# Shaping an antibody interface against an LprI-like protein

The target is a bacterial lysozyme inhibitor LprI-like N-terminal domain-containing protein.

Target sequence: MTAKYALAGLLLMLGQSANAQSDDEMAACVDRTNGVSEEMLDCGKVEIDKWDARLNAAYQTLLHRESGARRARLQAEQKAWLRHHLKETHRLTVDPDTGSGAFMVSQGFELDDITKRTLALERRVRDGHG

Starting antibody Fv, numbered sequentially along each chain: VH: QVQLQESGPGLVKPSETLSLTCTVSGFTATRSSVHWVRQAPGKGLEWLGVIDPLGDTEYNTPFTSRLTISVDTSKNQFSLKLSSVTAADTAVYYCARLRQKTLEHWGQGTLVTVSS VL: EIVLTQSPDFQSVTPKEKVTITCRASQSVGTALHWYQQKPDQSPKLLIKHASTLTSGIPSRFSGSGSGTDFTLTINSLEAEDAATYYCQQNLNYPWTFGQGTKLEIK

Co-folded model of the target and the binder:
């Protein structure tokens, strides 16, 4: 069954889920695909877009609150995270050791990494650490 | 819904600078890489370059001295400038958004003719 | 620079028949090879990503295969609307490159 390794890959690449609601929505989307791999990749894309929007909102909220050295530090942190994010997603997409499944592994990392970063920034929004 | 729209003058004189704008919606300019691709009439696709969300650029080798790609995040706009143009630069110019490591969304393209 | 060479440059084909287009890379690109369709006066449209993954919304008659240096785009039962130019493209390394294109016409 082609869906089982793709689902397992996405869940494994997510590691420990930091958002149980997002994992439930992802699992429900994948279940509706009946194992068609391009439709499963669409599920990952939808989830990534949702988390990307949340990430940007949280980052902009923190950026608006900060000034001086604290704002510069936040910008540097986000730039460093994004540089690693872009580099690692590319490395995984082209990884010769993974072969034909490399794009799925890369998508799994992409979702996990953006989710964790989003939750970290949202926690800072709630805690007022700006 | 993601949209990209190229705009600029349709006619540019030789030796001048070709200047194009790509206005985007459905994503913010700080969140996606945007690539520029051109196509001379009756010819194939030619990759020109990219600007990534960090603002870093890469240019195709023949264009490194003439090409500038930039972004204005306040206007959600990307720009392309190609200096010292000749008739060989006559082409349809496309901007395209990178998604899932592929060029998934393309503008409709704009024809630029380099002629006296 | 990675050069992509497509074959054939041009093919006139009968509807309902199988069409095969090849792309050969001058060095291995792993699976970092993608296929685009371009109809006259339209922008390119992504068909196949990462050698063999069909893009959402593309008819299942399209498929891709290969890895390394040799890649194939297949249209299993050609429709009249498939008349277009097809390009392969690699994104393993900058500069990104396209094949020269394969134009399909319907007999």
């Amino acid at each position: 069954m082609t869906a089982k390794y793709a689902l397992a890959g996405l869940l494994l690449m997510l590691g420990q889920s930091a958002n149980a609601q997002s994992d439930d929505e992802m699992a429900a989307c994948v279940d509706r695909t009946n194992g068609v791999s391009e439709e499963m990749l669409d599920c990952g894309k939808v989830e990534i877009d949702k988390w990307d929007a949340r990430l940007n909102a949280a980052y902009q909220t923190l950026l608006h609150r900060e000034s001086g050295a604290r704002r510069a530090r936040l910008q540097a942190e986000q730039k460093a995270w994004l540089r690693h994010h872009l580099k690692e997603t590319h490395r995984l997409t082209v990884d010769p050791d993974t072969g034909s499944g490399a794009f799925m592994v890369s998508q799994g990392f992409e979702l996990d990494d953006i989710t964790k970063r989003t939750l970290a920034l949202e926690r800072r929004v709630r805690d007022g650490h700006g | 819904q993601v949209q990209l729209q190229e705009s600029g003058p349709g006619l540019v004189k030789p030796s001048e600078t070709l200047s194009l704008t790509c206005t985007v919606s459905g994503f913010t300019a700080t969140r996606s890489s945007v690539h520029w691709v051109r196509q001379a009439p009756g010819k194939g696709l030619e990759w020109l370059g990219v600007i990534d969300p960090l603002g870093d650029t890469e240019y195709n080798t023949p264009f490194t001295s003439r090409l500038t790609i930039s972004v204005d995040t306040s206007k959600n706009q990307f720009s392309l400038k190609l200096s010292s143009v000749t008739a060989a630069d006559t082409a349809v110019y496309y901007c395209a958004r990178l998604r899932q490591k592929t060029l998934e969304h393309w503008g409709q393209g704009t024809l630029v003719t380099v002629s006296s | 620079e990675i050069v992509l060479t497509q074959s054939p440059d041009f093919q006139s084909v009968t509807p309902k028949e199988k069409v095969t287009i090849t792309c050969r890379a001058s060095q291995s690109v792993g699976t970092a090879l993608h296929w685009y369709q371009q109809k006259p006066d339209q922008s390119p449209k992504l068909l196949i990503k990462h050698a063999s993954t069909l893009t959402s919304g593309i008819p299942s008659r399209f498929s891709g295969s290969g890895s390394g240096t040799d890649f194939t785009l297949t249209i299993n039962s050609l429709e009249a609307e498939d008349a277009a130019t097809y390009y392969c493209q690699q994104n393993l390394n900058y500069p990104w490159t396209f094949g020269q294109g394969t134009k399909l016409e319907i007999k």

All structures here are computed, and every effect on binding is judged from those models rather than measured.

## The heavy-chain loops and their light-chain neighbours

Problem 1. What happens when heavy-chain R31Y and D56Y are combined with light-chain T31N?

Solution. Binding is predicted to be severely impaired. In the starting design, heavy-chain Arg31 in CDR-H1 forms a salt bridge with target Asp52 and rests against Asn56. Heavy-chain Asp56 only grazes target Arg83, while light-chain Thr31 skims target Thr93, Gly99 and Ser100. Losing the salt bridge is a plausible cost, but the variant cannot be placed reliably, and the replacements cannot be judged separately. The start remains the running best.

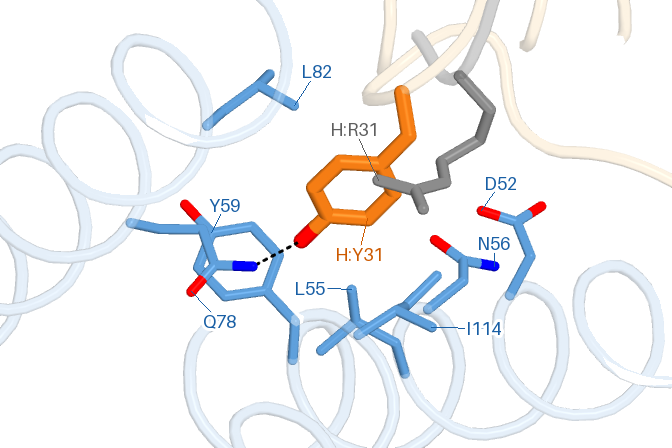
Heavy-chain R31Y, with the old side chain gray, the new one orange, and target residues including Asp52 and Asn56 blue. Only one of the repeated predictions is pictured each time, with dashes for its possible hydrogen bonds; the text counts only contacts that most of the models share.

Problem 2. How does heavy-chain Q100L, in CDR-H3, fare on its own?

Solution. It is predicted to impair binding greatly. Heavy-chain Gln100 lies against target Phe103 and hydrogen-bonds to Gln107. Leucine could suit an aromatic neighbour, but its side chain cannot hydrogen-bond. Although the variant's pose is uncertain, the result suggests that this position needs a polar tip as well as packing.

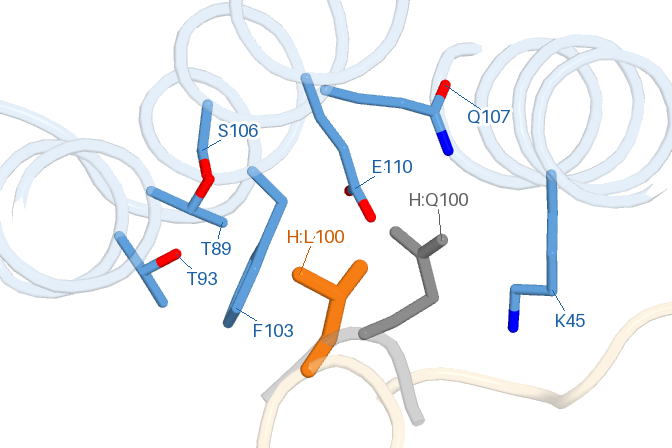
Heavy-chain Q100L among target residues including Lys45, Phe103 and Gln107.

Problem 3. What follows from making heavy-chain R31K, L54M and R99N together?

Solution. The trio is predicted to impair binding sharply. In the running best, heavy-chain Leu54 in CDR-H2 nestles against target Lys79, Leu82, Arg83 and Leu86. Heavy-chain Arg99 pairs with target Asp49, lies along Lys45 and hydrogen-bonds to that lysine's backbone. R99N gives up both charge and reach, whereas R31K keeps its charge and L54M stays hydrophobic. With no dependable model of the variant, any of them could contribute.

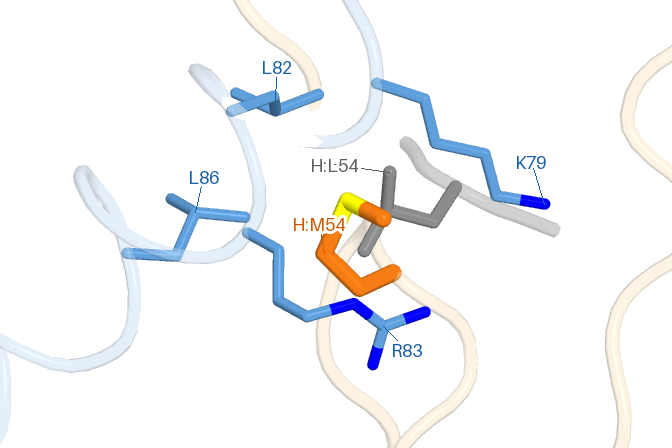
Heavy-chain L54M beside target Lys79, Leu82, Arg83 and Leu86.

Problem 4. Suppose heavy-chain L54F comes with light-chain T31E and T53I. Which way does binding move?

Solution. A large impairment is predicted. The light-chain threonines make only glancing contact beforehand, Thr53 with target Leu41, while heavy-chain Leu54 is well seated on a target helix. A rigid phenyl ring may fit that seat poorly, though this round neither isolates the replacement nor yields a trustworthy pose.

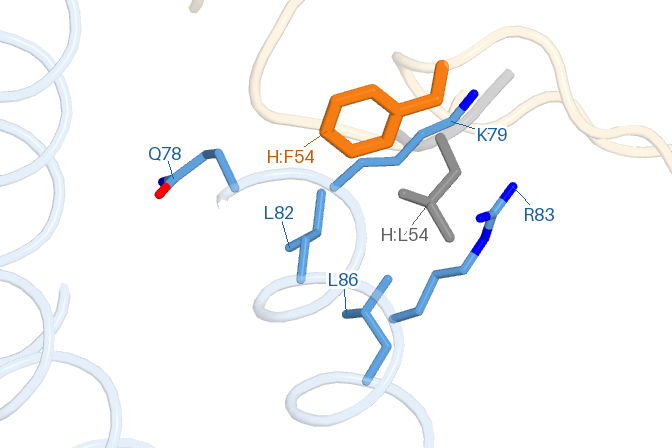
Heavy-chain L54F with target Gln78, Lys79, Leu82, Arg83 and Leu86.

## CDR-H1 and CDR-H2 against the target helices

Problem 5. What does heavy-chain P53H do in CDR-H2?

Solution. This replacement is predicted to impair binding. Heavy-chain Pro53 leans on target Leu86, offering a compact nonpolar ring while restricting its own backbone. Histidine is larger and more polar, so it may disturb the contact or the loop's shape. The modelled complex is too uncertain to say which.

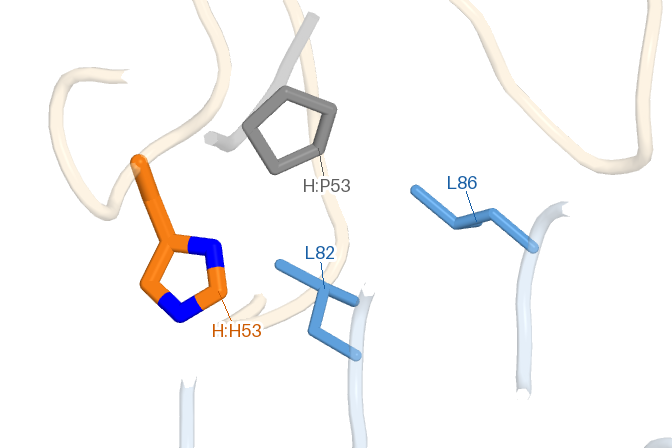
Heavy-chain P53H near target Leu82 and Leu86.

Problem 6. What should we expect from heavy-chain R31N alone?

Solution. Binding is predicted to be impaired. Asparagine can hydrogen-bond, but it is short and neutral, so it cannot reproduce arginine's salt bridge with target Asp52. Its own contacts are unresolved, leaving the lost charge and reach as a reasonable inference.

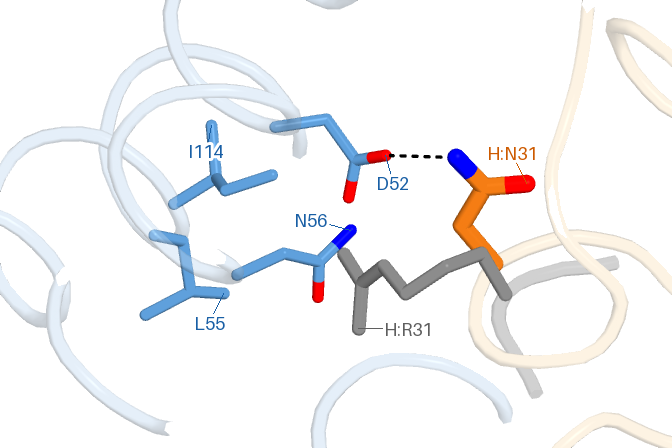
Heavy-chain R31N with target Asp52, Leu55, Asn56 and Ile114.

Problem 7. How does the interface respond to heavy-chain L54Y?

Solution. Tyrosine is predicted to impair binding substantially, and here the effect belongs to one replacement. The original leucine meets target Leu82 and Leu86, along with Lys79 and Arg83, whose long side chains also offer nonpolar surface. No convincing pose emerges for tyrosine, but its bulk and hydroxyl probably suit this patch less well than a compact aliphatic group.

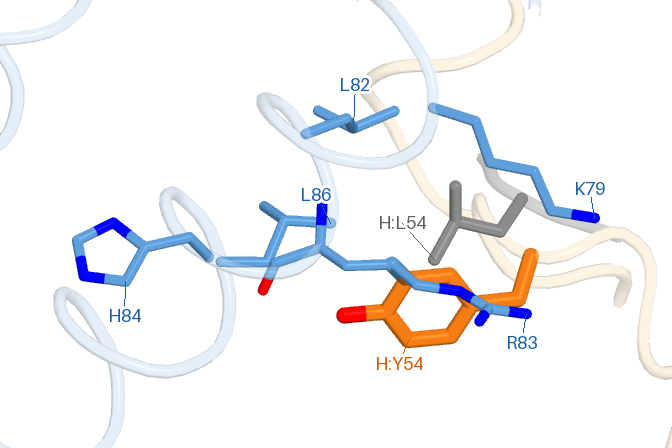
Heavy-chain L54Y beside target Lys79, Leu82, Arg83, His84 and Leu86.

## Contacts across both chains

Problem 8. Where do heavy-chain Q100Y and light-chain H50Q and L92V take the design?

Solution. Together they are predicted to impair binding. In the running best, heavy-chain Gln100 and light-chain His50 both touch target Phe103. Light-chain Leu92 in CDR-L3 sits against target Val94 and hydrogen-bonds through its backbone to His90. Changing two partners of Phe103 may upset the packing around that ring, but the new arrangement is unclear and the cause cannot be assigned.

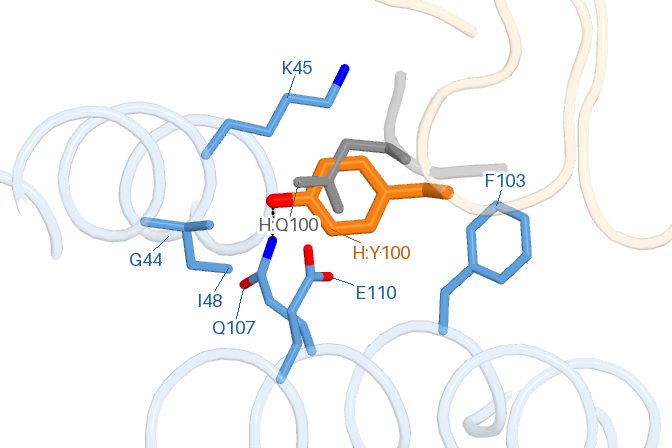
Heavy-chain Q100Y among target residues including Lys45, Phe103 and Gln107.

Problem 9. What if heavy-chain R31N is paired with light-chain T31K?

Solution. The pair is predicted to impair binding severely. R31N alone costs less in round 6, which suggests that light-chain T31K adds harm in this background. It puts a long, charged side chain where a small CDR-L1 threonine only brushes the target. Without a reliable pose, the contacts do not explain the extra loss.

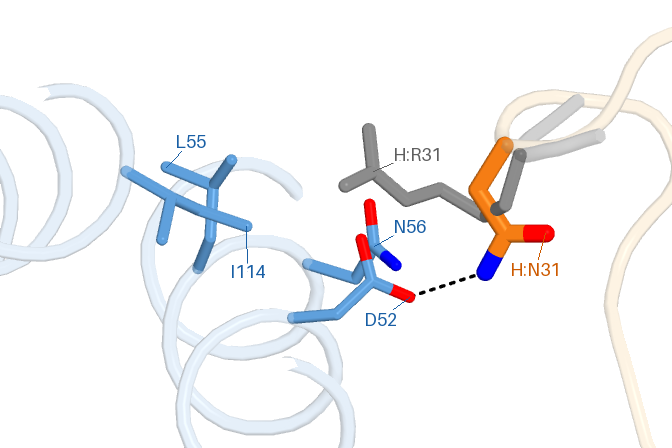
Heavy-chain R31N near target Asp52, Leu55, Asn56 and Ile114.

Problem 10. What is the effect of light-chain S56F in CDR-L2?

Solution. It is predicted to impair binding. Light-chain Ser56 hydrogen-bonds to target Asp42, a natural pairing of hydroxyl and carboxylate. Phenylalanine has no side-chain donor and would presumably make a poor neighbour for that charge, although where its ring settles is unknown.

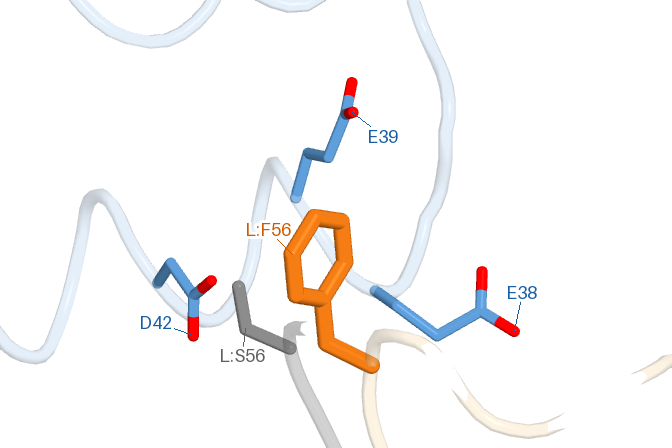
Light-chain S56F with target Glu38, Glu39 and Asp42.

Problem 11. How do heavy-chain R31T and light-chain L54N and S56N fare as a set?

Solution. The prediction is a major impairment of binding, with no well-defined complex. Threonine cannot keep the salt bridge from heavy-chain Arg31 to target Asp52. Light-chain Leu54 has only a marginal contact with target Glu38 to lose, while S56N may alter the hydrogen bond to target Asp42. Their separate shares are unknown.

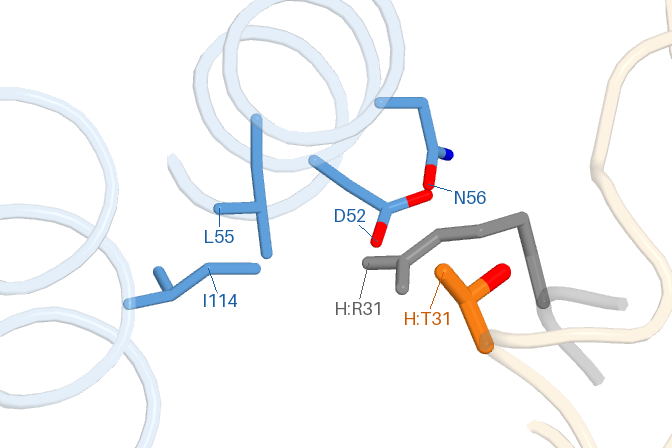
Heavy-chain R31T beside target Asp52, Leu55, Asn56 and Ile114.

Problem 12. And what of heavy-chain R31H by itself?

Solution. Histidine is predicted to impair binding, so the start is still the running best. Shorter than arginine and mostly uncharged at neutral pH, it is probably a weaker partner for target Asp52. Its placement is uncertain, but that reading agrees with the asparagine result.

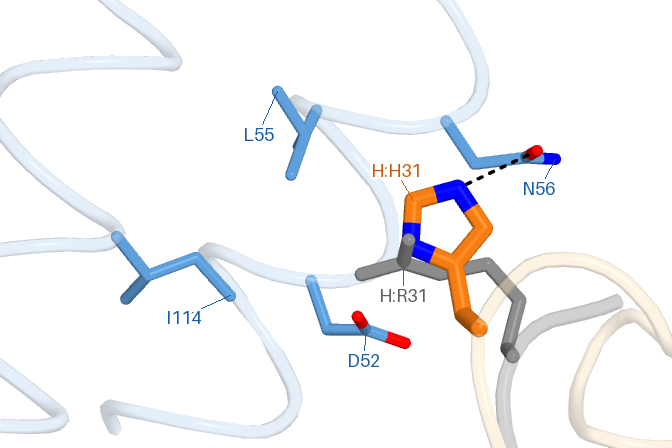
Heavy-chain R31H with target Asp52, Leu55, Asn56 and Ile114.

## Around CDR-H2 and CDR-L2

Problem 13. What happens with heavy-chain D56E and light-chain T55Q?

Solution. This pair is predicted to improve binding, and both replacements enter the running best. Where heavy-chain Asp56 scarcely reaches target Arg83, Glu56 forms a salt bridge with it. Glutamate carries the same charge one methylene farther out, which plausibly closes the gap. Light-chain position 55 has no persistent target contact before or after. The bridge is therefore the likelier explanation, though neither replacement is tested alone.

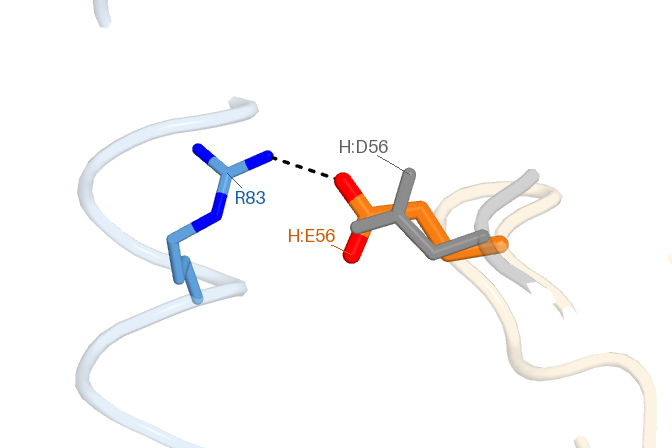
Heavy-chain D56E and target Arg83.

Problem 14. On this running best, what do heavy-chain R31H and L54D do alongside light-chain L54N?

Solution. They are predicted to impair binding greatly and are not kept. In the running best, heavy-chain Arg31 supplements its salt bridge with hydrogen bonds to target Asn56 and the backbone of Asp52. Histidine is unlikely to maintain that network. Heavy-chain L54D brings a charge to target Leu82 and Leu86, which may cost more than nearby Lys79 and Arg83 can repay. Both ideas are inferences, since the variant has no secure pose and the light chain changes too.

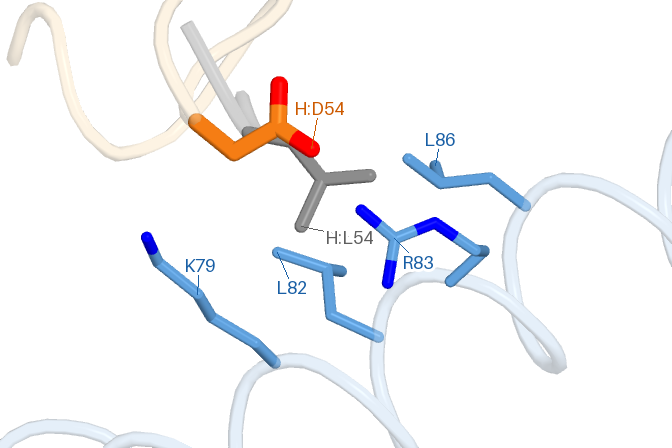
Heavy-chain L54D, laid onto the earlier design's pose, with target Lys79, Leu82, Arg83 and Leu86.

## CDR-H3 and CDR-L3

Problem 15. What comes of heavy-chain R99K and Q100E together with light-chain L92K?

Solution. Binding is predicted to improve, and all three are carried forward. Heavy-chain Lys99 preserves arginine's salt bridge to target Asp49 and its packing against Lys45. Heavy-chain Glu100 still touches target Lys45 and Phe103, and makes a hydrogen bond to Gln107 that the previous running best lacks, but it sits near the like-charged Asp42. Light-chain Lys92 retains the contacts with target His90 and Val94.

Elsewhere, heavy-chain Lys101 loses touch with target Thr93, and light-chain Ser56 loses its bond to target Asp42. These mixed changes do not clearly explain the gain, and no single replacement can claim it.

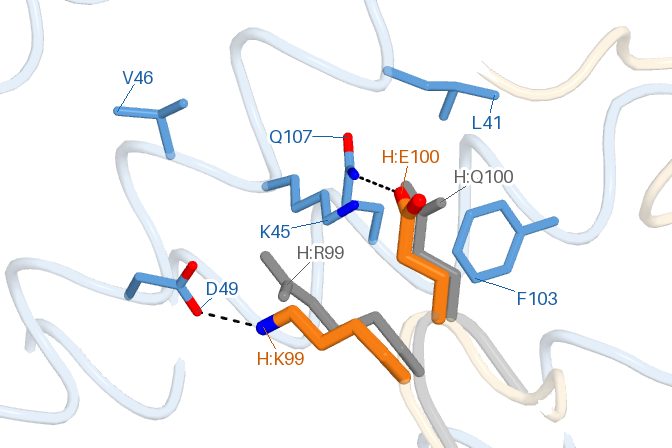
Heavy-chain Q100E and R99K among target residues including Lys45, Asp49, Phe103 and Gln107.

Problem 16. What does heavy-chain E100Q do with the rest left in place?

Solution. Restoring glutamine is predicted to improve binding, and it joins the running best. Heavy-chain Gln100 keeps the contacts with target Lys45, Phe103 and Gln107, removes the negative charge near Asp42, and hydrogen-bonds to the backbone of Leu41. An amide can donate a hydrogen bond where a carboxylate cannot, so relieved repulsion and the added bond may both help. This also suggests that the gain in round 15 comes from one or both lysines.

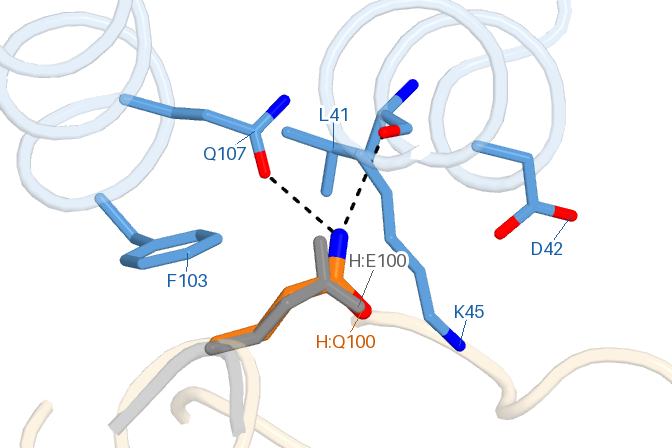
Heavy-chain E100Q with target Leu41, Asp42, Lys45, Phe103 and Gln107.

## The interface as a whole

The best design overall carries heavy-chain D56E and R99K and light-chain T55Q and L92K. Its interface is modelled with confidence, and its predicted binding is much improved over the start.

Final sequence: VH: QVQLQESGPGLVKPSETLSLTCTVSGFTATRSSVHWVRQAPGKGLEWLGVIDPLGETEYNTPFTSRLTISVDTSKNQFSLKLSSVTAADTAVYYCARLKQKTLEHWGQGTLVTVSS VL: EIVLTQSPDFQSVTPKEKVTITCRASQSVGTALHWYQQKPDQSPKLLIKHASTLQSGIPSRFSGSGSGTDFTLTINSLEAEDAATYYCQQNKNYPWTFGQGTKLEIK

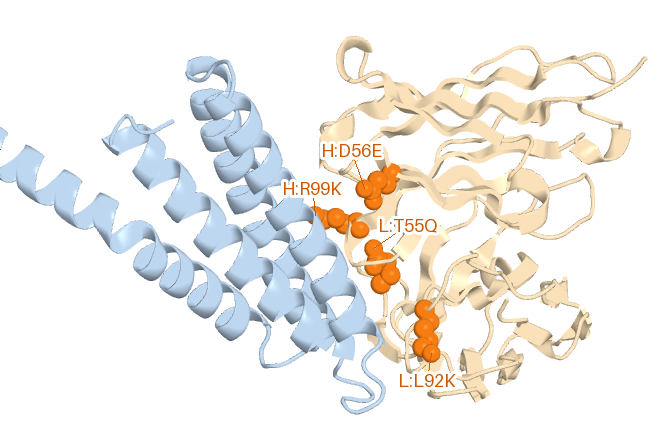
The whole final complex, with the target pale blue, the binder pale orange and side chains that differ from the start as orange spheres.

What does this target want from a binder? The predictions favor long, complementary charges on the heavy chain: Arg31 for target Asp52, Glu56 for target Arg83 and Lys99 for target Asp49. Heavy-chain Glu104 also pairs with target Lys45, and heavy-chain Lys101 meets target Thr89 and Phe103, though neither is varied.

They also favor a compact hydrophobic leucine at heavy-chain 54, proline beside it, and a neutral amide at heavy-chain 100 that both packs and hydrogen-bonds. On the light chain, the preferred design offers a small hydroxyl at Ser56 for target Asp42, the His50 ring for target Phe103, and a backbone hydrogen bond from position 92 to target His90.

The predictions argue against shorter, neutral residues at heavy-chain 31, tyrosine at heavy-chain 54, phenylalanine at light-chain 56, and either leucine or a negative charge in place of heavy-chain Gln100.